# Mutating a minibinder against a bacterial CBS domain

A tryptophan, its broad indole ring presented by a helix, is the landmark of this site on a bacterial CBS domain-containing protein. The binder was a helical miniprotein of 64 residues. Every structure and outcome below is a computed prediction, and none was measured experimentally.

Target sequence: MKVKQIMTNPVVAVAMDDSLGKVKRIFEDTHFHHLLVVDDEKLMGVISDRDLLKALSPRIGTPAETSADLAILDRRAHQIMTRKLISLDDSASVKDAVDIFNQHSISCIPIVNKDRKPVGIVSWRDIMQELGKVTNNRG

Starting binder: VPEEFKSVSEAGRALARLAEEGDFPGLKKALEFLEKNANNSSGDLDILRAVYRAAEREHRRRQQ

A model of the two together, with the target as the first chain:
Amino acid sequence: MKVKQIMTNPVVAVAMDDSLGKVKRIFEDTHFHHLLVVDDEKLMGVISDRDLLKALSPRIGTPAETSADLAILDRRAHQIMTRKLISLDDSASVKDAVDIFNQHSISCIPIVNKDRKPVGIVSWRDIMQELGKVTNNRG
Amino acid sequence: VPEEFKSVSEAGRALARLAEEGDFPGLKKALEFLEKNANNSSGDLDILRAVYRAAEREHRRRQQ
């Protein structure tokens, strides 16, 4: 089984200079747990929904919010993104992805093509979903 | 998470929902049921167990 068969695609990405306000809106409008950060169509980093939560004040969107809390939304995606990435190409196997999850403390693996362009994301959730289906099939 | 799964199919389908919810106790329960009741000739249950362990370990690290 190949990662391209189970990966989430097409990816939703933001630019390095996009605001955290934009990132927050994308997470609120989707069910995604991770966003890719790109520059000139190349993968530069990843932001998780938890990374955003840690960066923002819990007061945002409540009566207790301050102008300082709101100013955090003007920070840039590159200021909070994870830069040290572990990725796989789209010909990699699901076993390759599992090995990476076991060797590293990460929750997703970006999938890139030969031009280093992101084409998908594999999360541990994707593996659970897909192999849960396969355990029911005896083909 | 149901008190007990009724079938392999039910437990397998539950993995996606439990993973989305981040319900690690529920995932463990579903995997234990699958390990007792499902055919593992393809090695898929070994993969699922390894993924669960890695994800649960990463989850605990983030809470520290």

The tryptophan, the target's W124, was initially contacted by binder residues A19, F24, L27, V51 and A55. Each trial mutated the template, the best binder so far, which was replaced only when predicted binding improved.

## Trial 1: A54P and R62K

A54P with R62K seemed to hurt predicted binding. In helix 3, P54 still packed against the target's F101 and N102, and K62 stayed beside target R50 while gaining a salt bridge to target D49. However, binder E20 lost its hydrogen bond to target H33, and binder L27 left the tryptophan. Proline, lacking a backbone NH, may have distorted the helix.

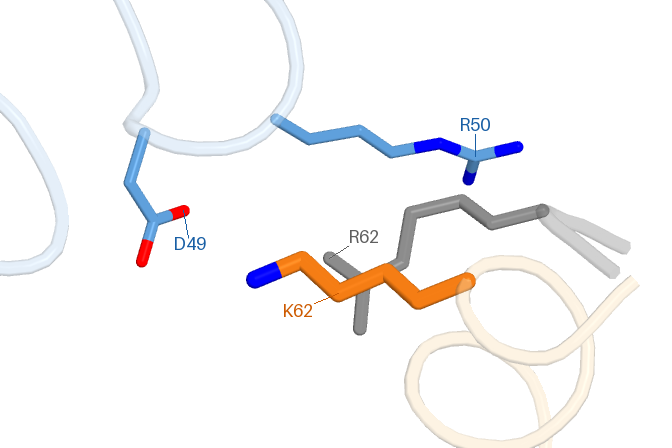
R62K near target D49 and R50, with the old side chain gray, the new one orange and target residues blue. These views use one predicted model apiece and draw its polar contacts as dashes; the description keeps to bonds found in a majority of the models.

## Trial 2: L27F, L45M and Y52F

Applied to the template, L27F, L45M and Y52F were predicted to be highly detrimental. No reliable complex emerged. L27 in helix 2 had rested on the target's W124, while L45 and Y52 only grazed the target. A rigid phenyl ring may have fitted poorly against the indole.

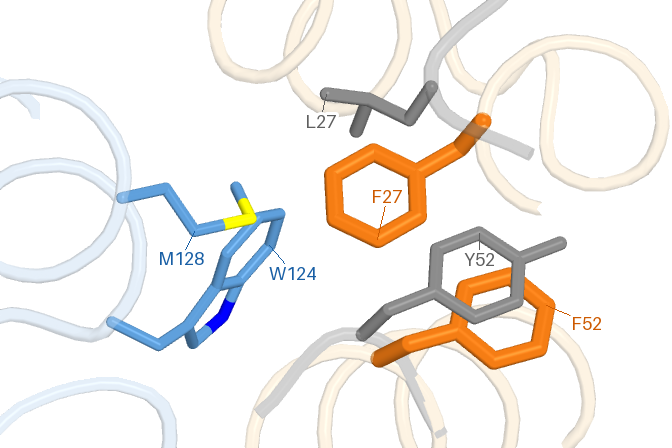
L27F and Y52F with target W124 and M128.

## Trial 3: V8A, A54L and R57A

V8A, A54L and R57A are worth a look because they severely impaired modelled binding. The binder's placement became uncertain. V8 had been peripheral, but leucine added bulk where A54 met the target's F101 and N102, and alanine could not reproduce R57's hydrogen bond to the N102 backbone. Either change might have mattered.

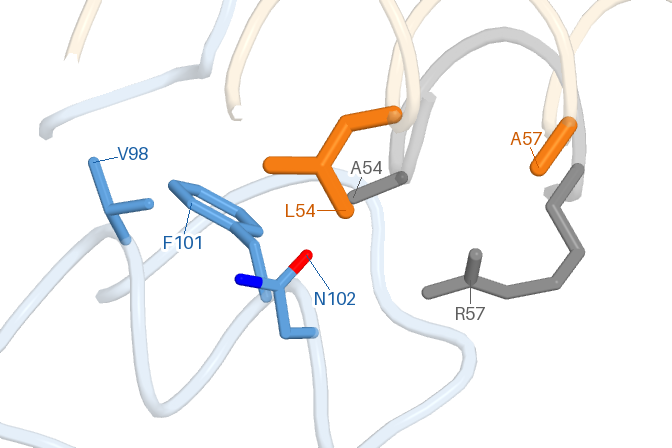
A54L and R57A with target V98, F101 and N102.

## Trial 4: R57L and R61T

I'd call R57L with R61T a loser for predicted binding. Late in helix 3, leucine gave up the hydrogen bond to the target's N102 backbone, and the short threonine scarcely reached target S105, where R61 had packed. Arginine's reach probably helped span this gap.

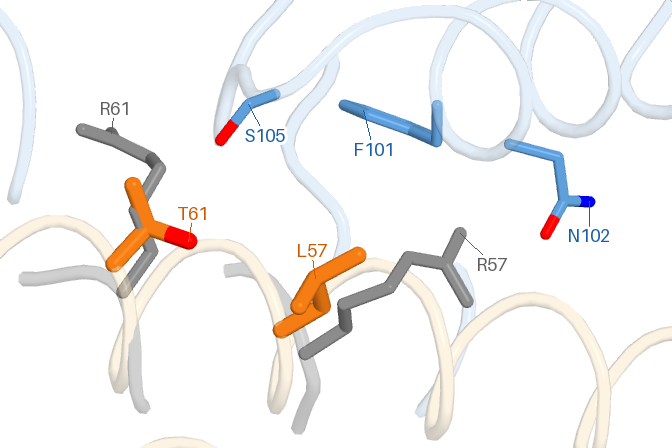
R57L and R61T with target F101, N102 and S105.

## Trial 5: V8T and G12N

Predicted affinity fell after V8T and G12N. In helix 1, T8 lost valine's faint contacts, while N12 packed against and hydrogen-bonded to the target's T135, which glycine had not done. The contacts do not readily explain the decline.

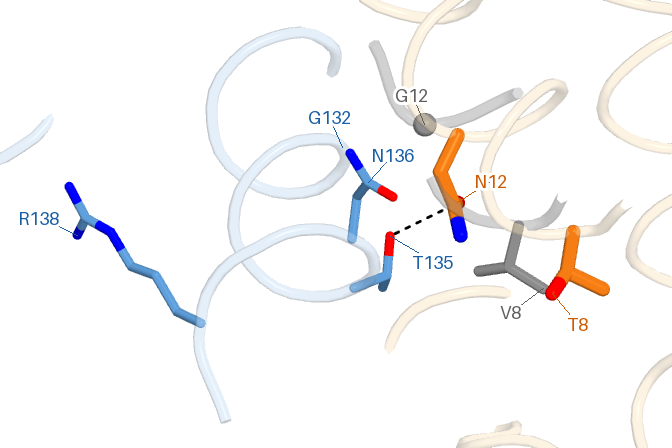
G12N and V8T with target G132, T135, N136 and R138.

## Trial 6: D44L and R61M

Carrying D44L and R61M, the binder was predicted to bind less well than the template. In helix 3, L44 turned a marginal contact into packing on the target's L131, V134 and T135, and M61 remained against target S105. Extra packing evidently did not suffice, though the reason is unclear.

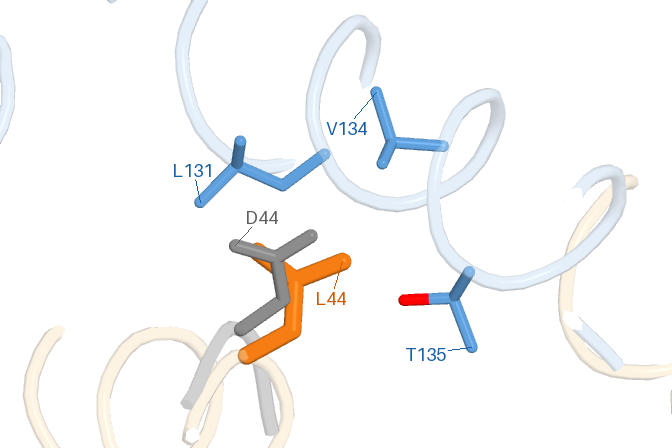
D44L with target L131, V134 and T135.

## Trial 7: A16V, L48I and R62K

A16V, L48I and R62K seemed to hurt predicted binding badly. No dependable binding position was found. A16 had packed on the target's Q129, L48 on its M128 and L131, and R62 on its R50. Valine and isoleucine branch close to the backbone, which may have suited these helical positions poorly.

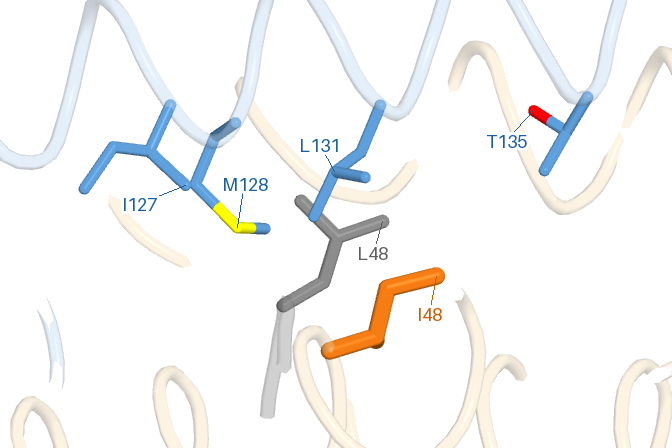
L48I with target I127, M128, L131 and T135.

## Trial 8: E20Q, I47D and L48Y

Together, E20Q, I47D and L48Y were predicted to be very damaging. The modelled arrangement was unreliable. I47 and L48 had covered the target's L131, a nonpolar surface probably ill suited to a charged aspartate or bulky tyrosine. Glutamine also removed the charge from E20, the partner of target H33.

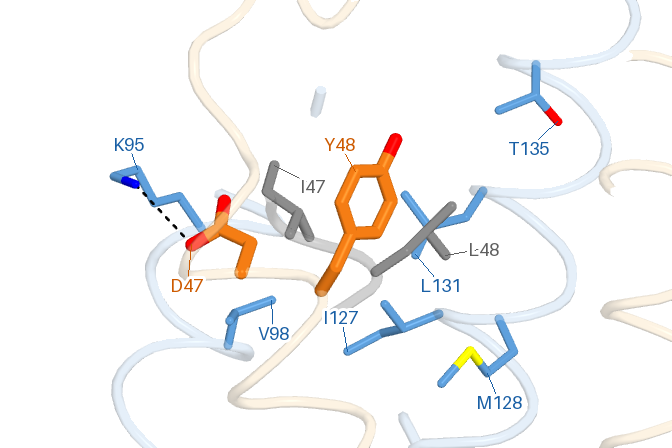
L48Y and I47D with target K95, V98, I127, M128, L131 and T135.

## Trial 9: A19L, L48Y and R62Y

A19L, L48Y and R62Y deserve attention for sharply impairing predicted binding. The complex could not be modelled convincingly. A19, in helix 1, had nestled against the target's W124, R125 and M128, perhaps leaving no room for leucine. The tyrosines also enlarged the side chain facing target L131 and replaced the arginine beside target R50, so the cause remained ambiguous.

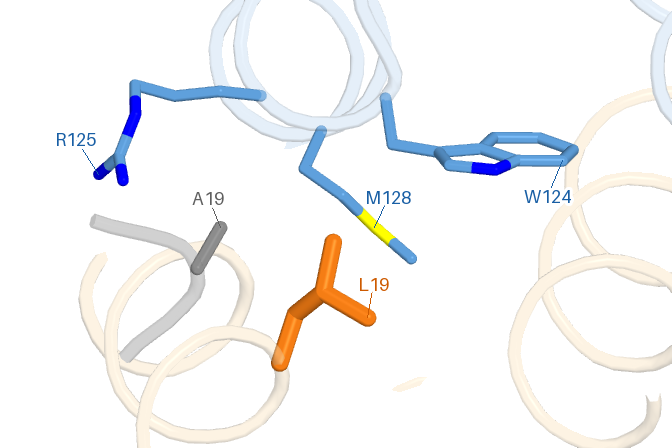
A19L with target W124, R125 and M128.

## Trial 10: L48M and R62I

I'd count L48M with R62I as a loss for predicted binding. M48 preserved leucine's packing on the target's M128 and L131, and I62 stayed against target R50 without arginine's repelling charge. Nothing in these contacts accounts for the drop.

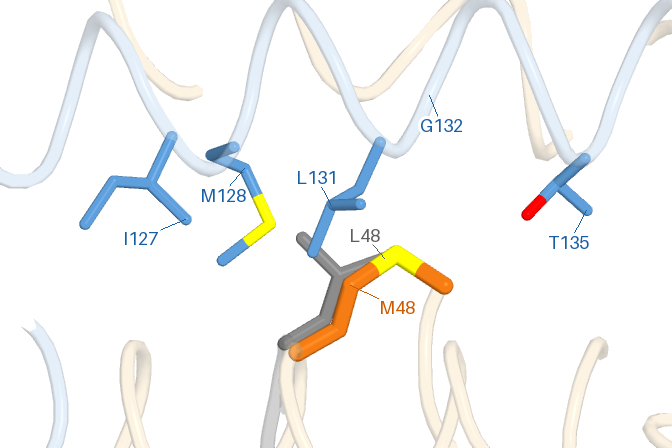
L48M with target I127, M128, L131, G132 and T135.

## Trial 11: R13S, A16N and N39Q

Expected affinity after R13S, A16N and N39Q was greatly reduced. S13 in helix 1 and Q39 in a loop lost only glancing contacts, while N16 kept alanine's packing on the target's Q129 and added a hydrogen bond. The contacts leave so large a decline unexplained, although serine and asparagine may have weakened the helix.

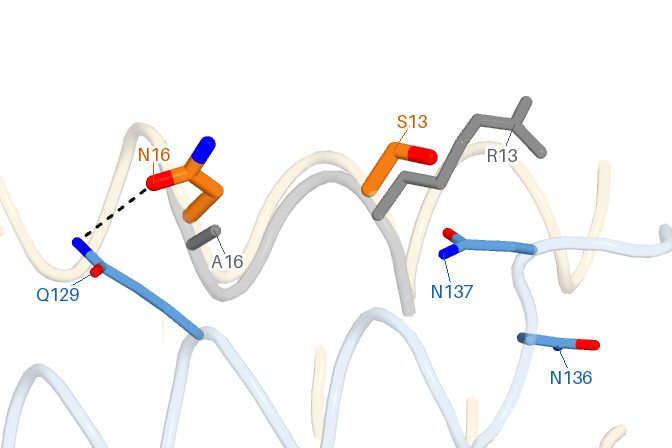
A16N and R13S with target Q129, N136 and N137.

## Trial 12: F24E and E58I

With F24E and E58I, the binder was far weaker than the template in predicted binding. It had no trustworthy position on the target. Glutamate put a charge where F24, in helix 2, had packed on the target's W124, plausibly a costly exchange. Isoleucine simultaneously replaced E58 against target S105 and I106.

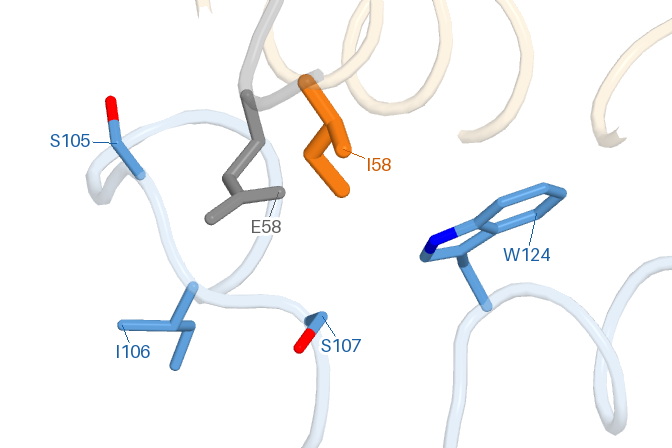
E58I with target S105, I106, S107 and W124.

## Trial 13: G22E and V51T

G22E with V51T seemed to help predicted binding. The loop glycine had made no lasting contact, but E22 formed a salt bridge with the target's R125, as did binder E20. T51, similar in shape to valine, retained target W124, I127 and M128 but lost V98. The binder's A50 also gained a backbone hydrogen bond to target N102. Charge pairing probably contributed, though neither mutation was tested alone. Both entered the template.

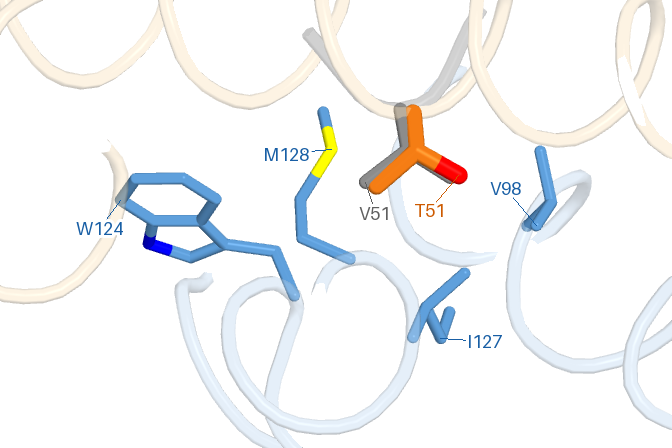
V51T with target V98, W124, I127 and M128.

## Trial 14: A19E, E22Q and N39D

Applied to this new template, A19E, E22Q and N39D were predicted to be detrimental. Neutral Q22 lost the salt bridge to the target's R125, and E19 lost alanine's backbone hydrogen bond to it. Binder residues 19, 24 and 27 all came off the target's W124. A new backbone hydrogen bond between D39 and target N136 apparently could not compensate.

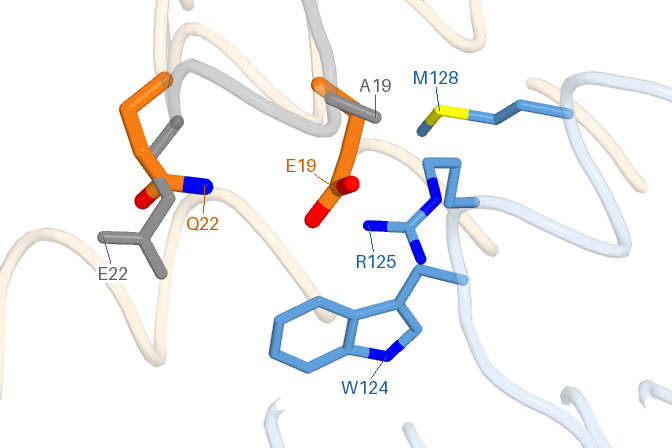
A19E and E22Q with target W124, R125 and M128.

## Trial 15: E22S and L31N

E22S and L31N merit a look because they impaired computed binding. S22 hydrogen-bonded to the target's R125, but the salt bridges from binder positions 20 and 22 both disappeared, again suggesting that the charge mattered. N31 also lost leucine's light touch on target M128 and may have loosened helix 2.

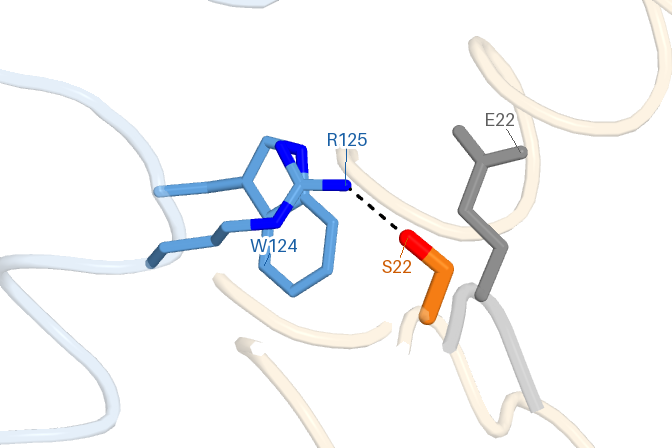
E22S with target W124 and R125.

## Trial 16: E20S, L45K and I47A

I'd call E20S, L45K and I47A a heavy loss for predicted binding. Serine gave up E20's hydrogen bond to the target's H33 and salt bridge to its R125. A47 only brushed target L131, where isoleucine had packed, and K45 lost a marginal contact. Shortening two interface side chains probably sacrificed both polar and nonpolar support.

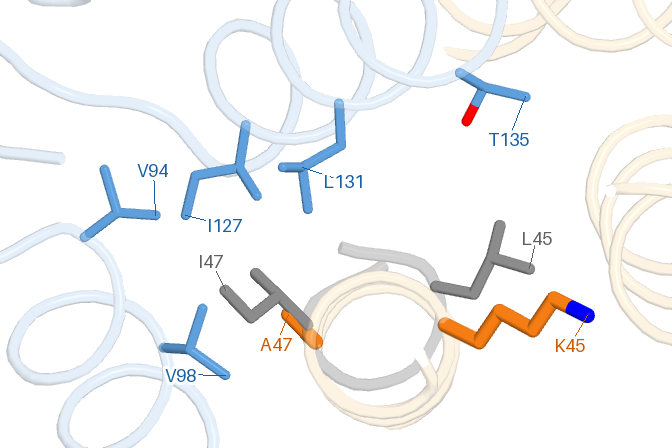
I47A and L45K with target V94, V98, I127, L131 and T135.

## Trial 17: G12F, E58L and R62Q

Predicted affinity improved after G12F, E58L and R62Q. F12 laid a ring against the target's T135 and R138, where glycine had offered little. L58 extended glutamate's packing on target S105 to I106 and S107. Q62 removed the like-charge pairing with target R50 and made a backbone hydrogen bond with it, while binder R61 gained a hydrogen bond to S105. Individual contributions could not be separated, and all three mutations were kept.

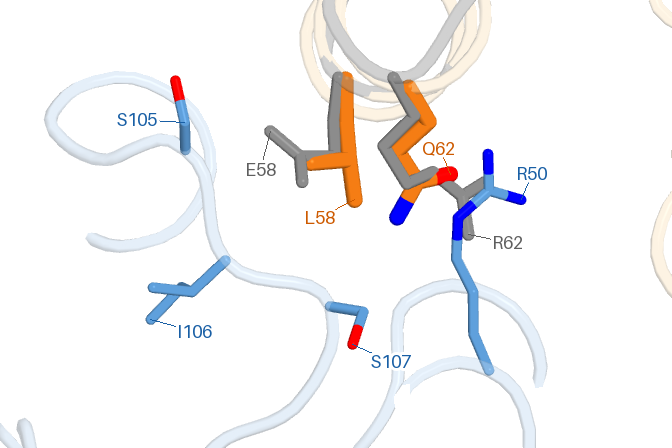
E58L and R62Q with target R50, S105, I106 and S107.

## What the target wants

The best design came from trial 17 and carried G12F, G22E, V51T, E58L and R62Q. It was predicted to bind far better than the starting binder, with a confidently modelled interface.

Final binder: VPEEFKSVSEAFRALARLAEEEDFPGLKKALEFLEKNANNSSGDLDILRATYRAAERLHRRQQQ

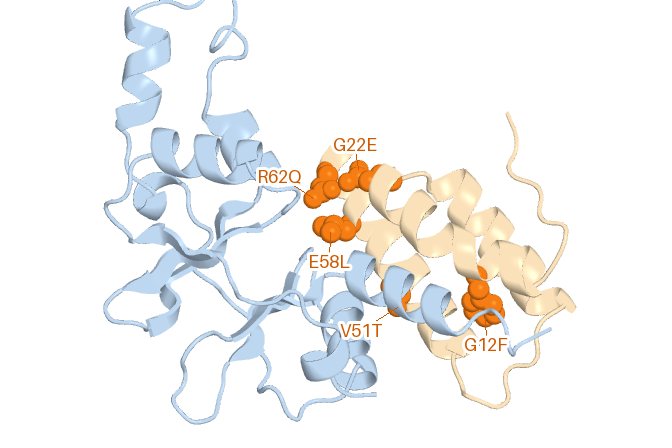
The final complex, with the target pale blue, the binder pale orange and side chains differing from the start as orange spheres.

Because mutations always came in groups, these preferences are inferences. The predictions favor a snug, largely nonpolar center: binder A19, F24, L27, T51 and A55 around the target's W124, with binder I47 and L48 covering target L131. Small alanines appear to suit binder positions 16, 19 and 54.

Around that center, the predictions favor glutamates at binder positions 20 and 22 for the target's R125, and long arginines at 57 and 61 to reach its N102 and S105. They also support phenylalanine at 12, leucine at 58 and neutral glutamine at 62, as a set.

They disfavor charges at binder positions 19, 24 and 47, proline in helix 3, and the tested replacements for L48. An added hydrogen bond or a wider contact patch did not by itself guarantee better predicted binding.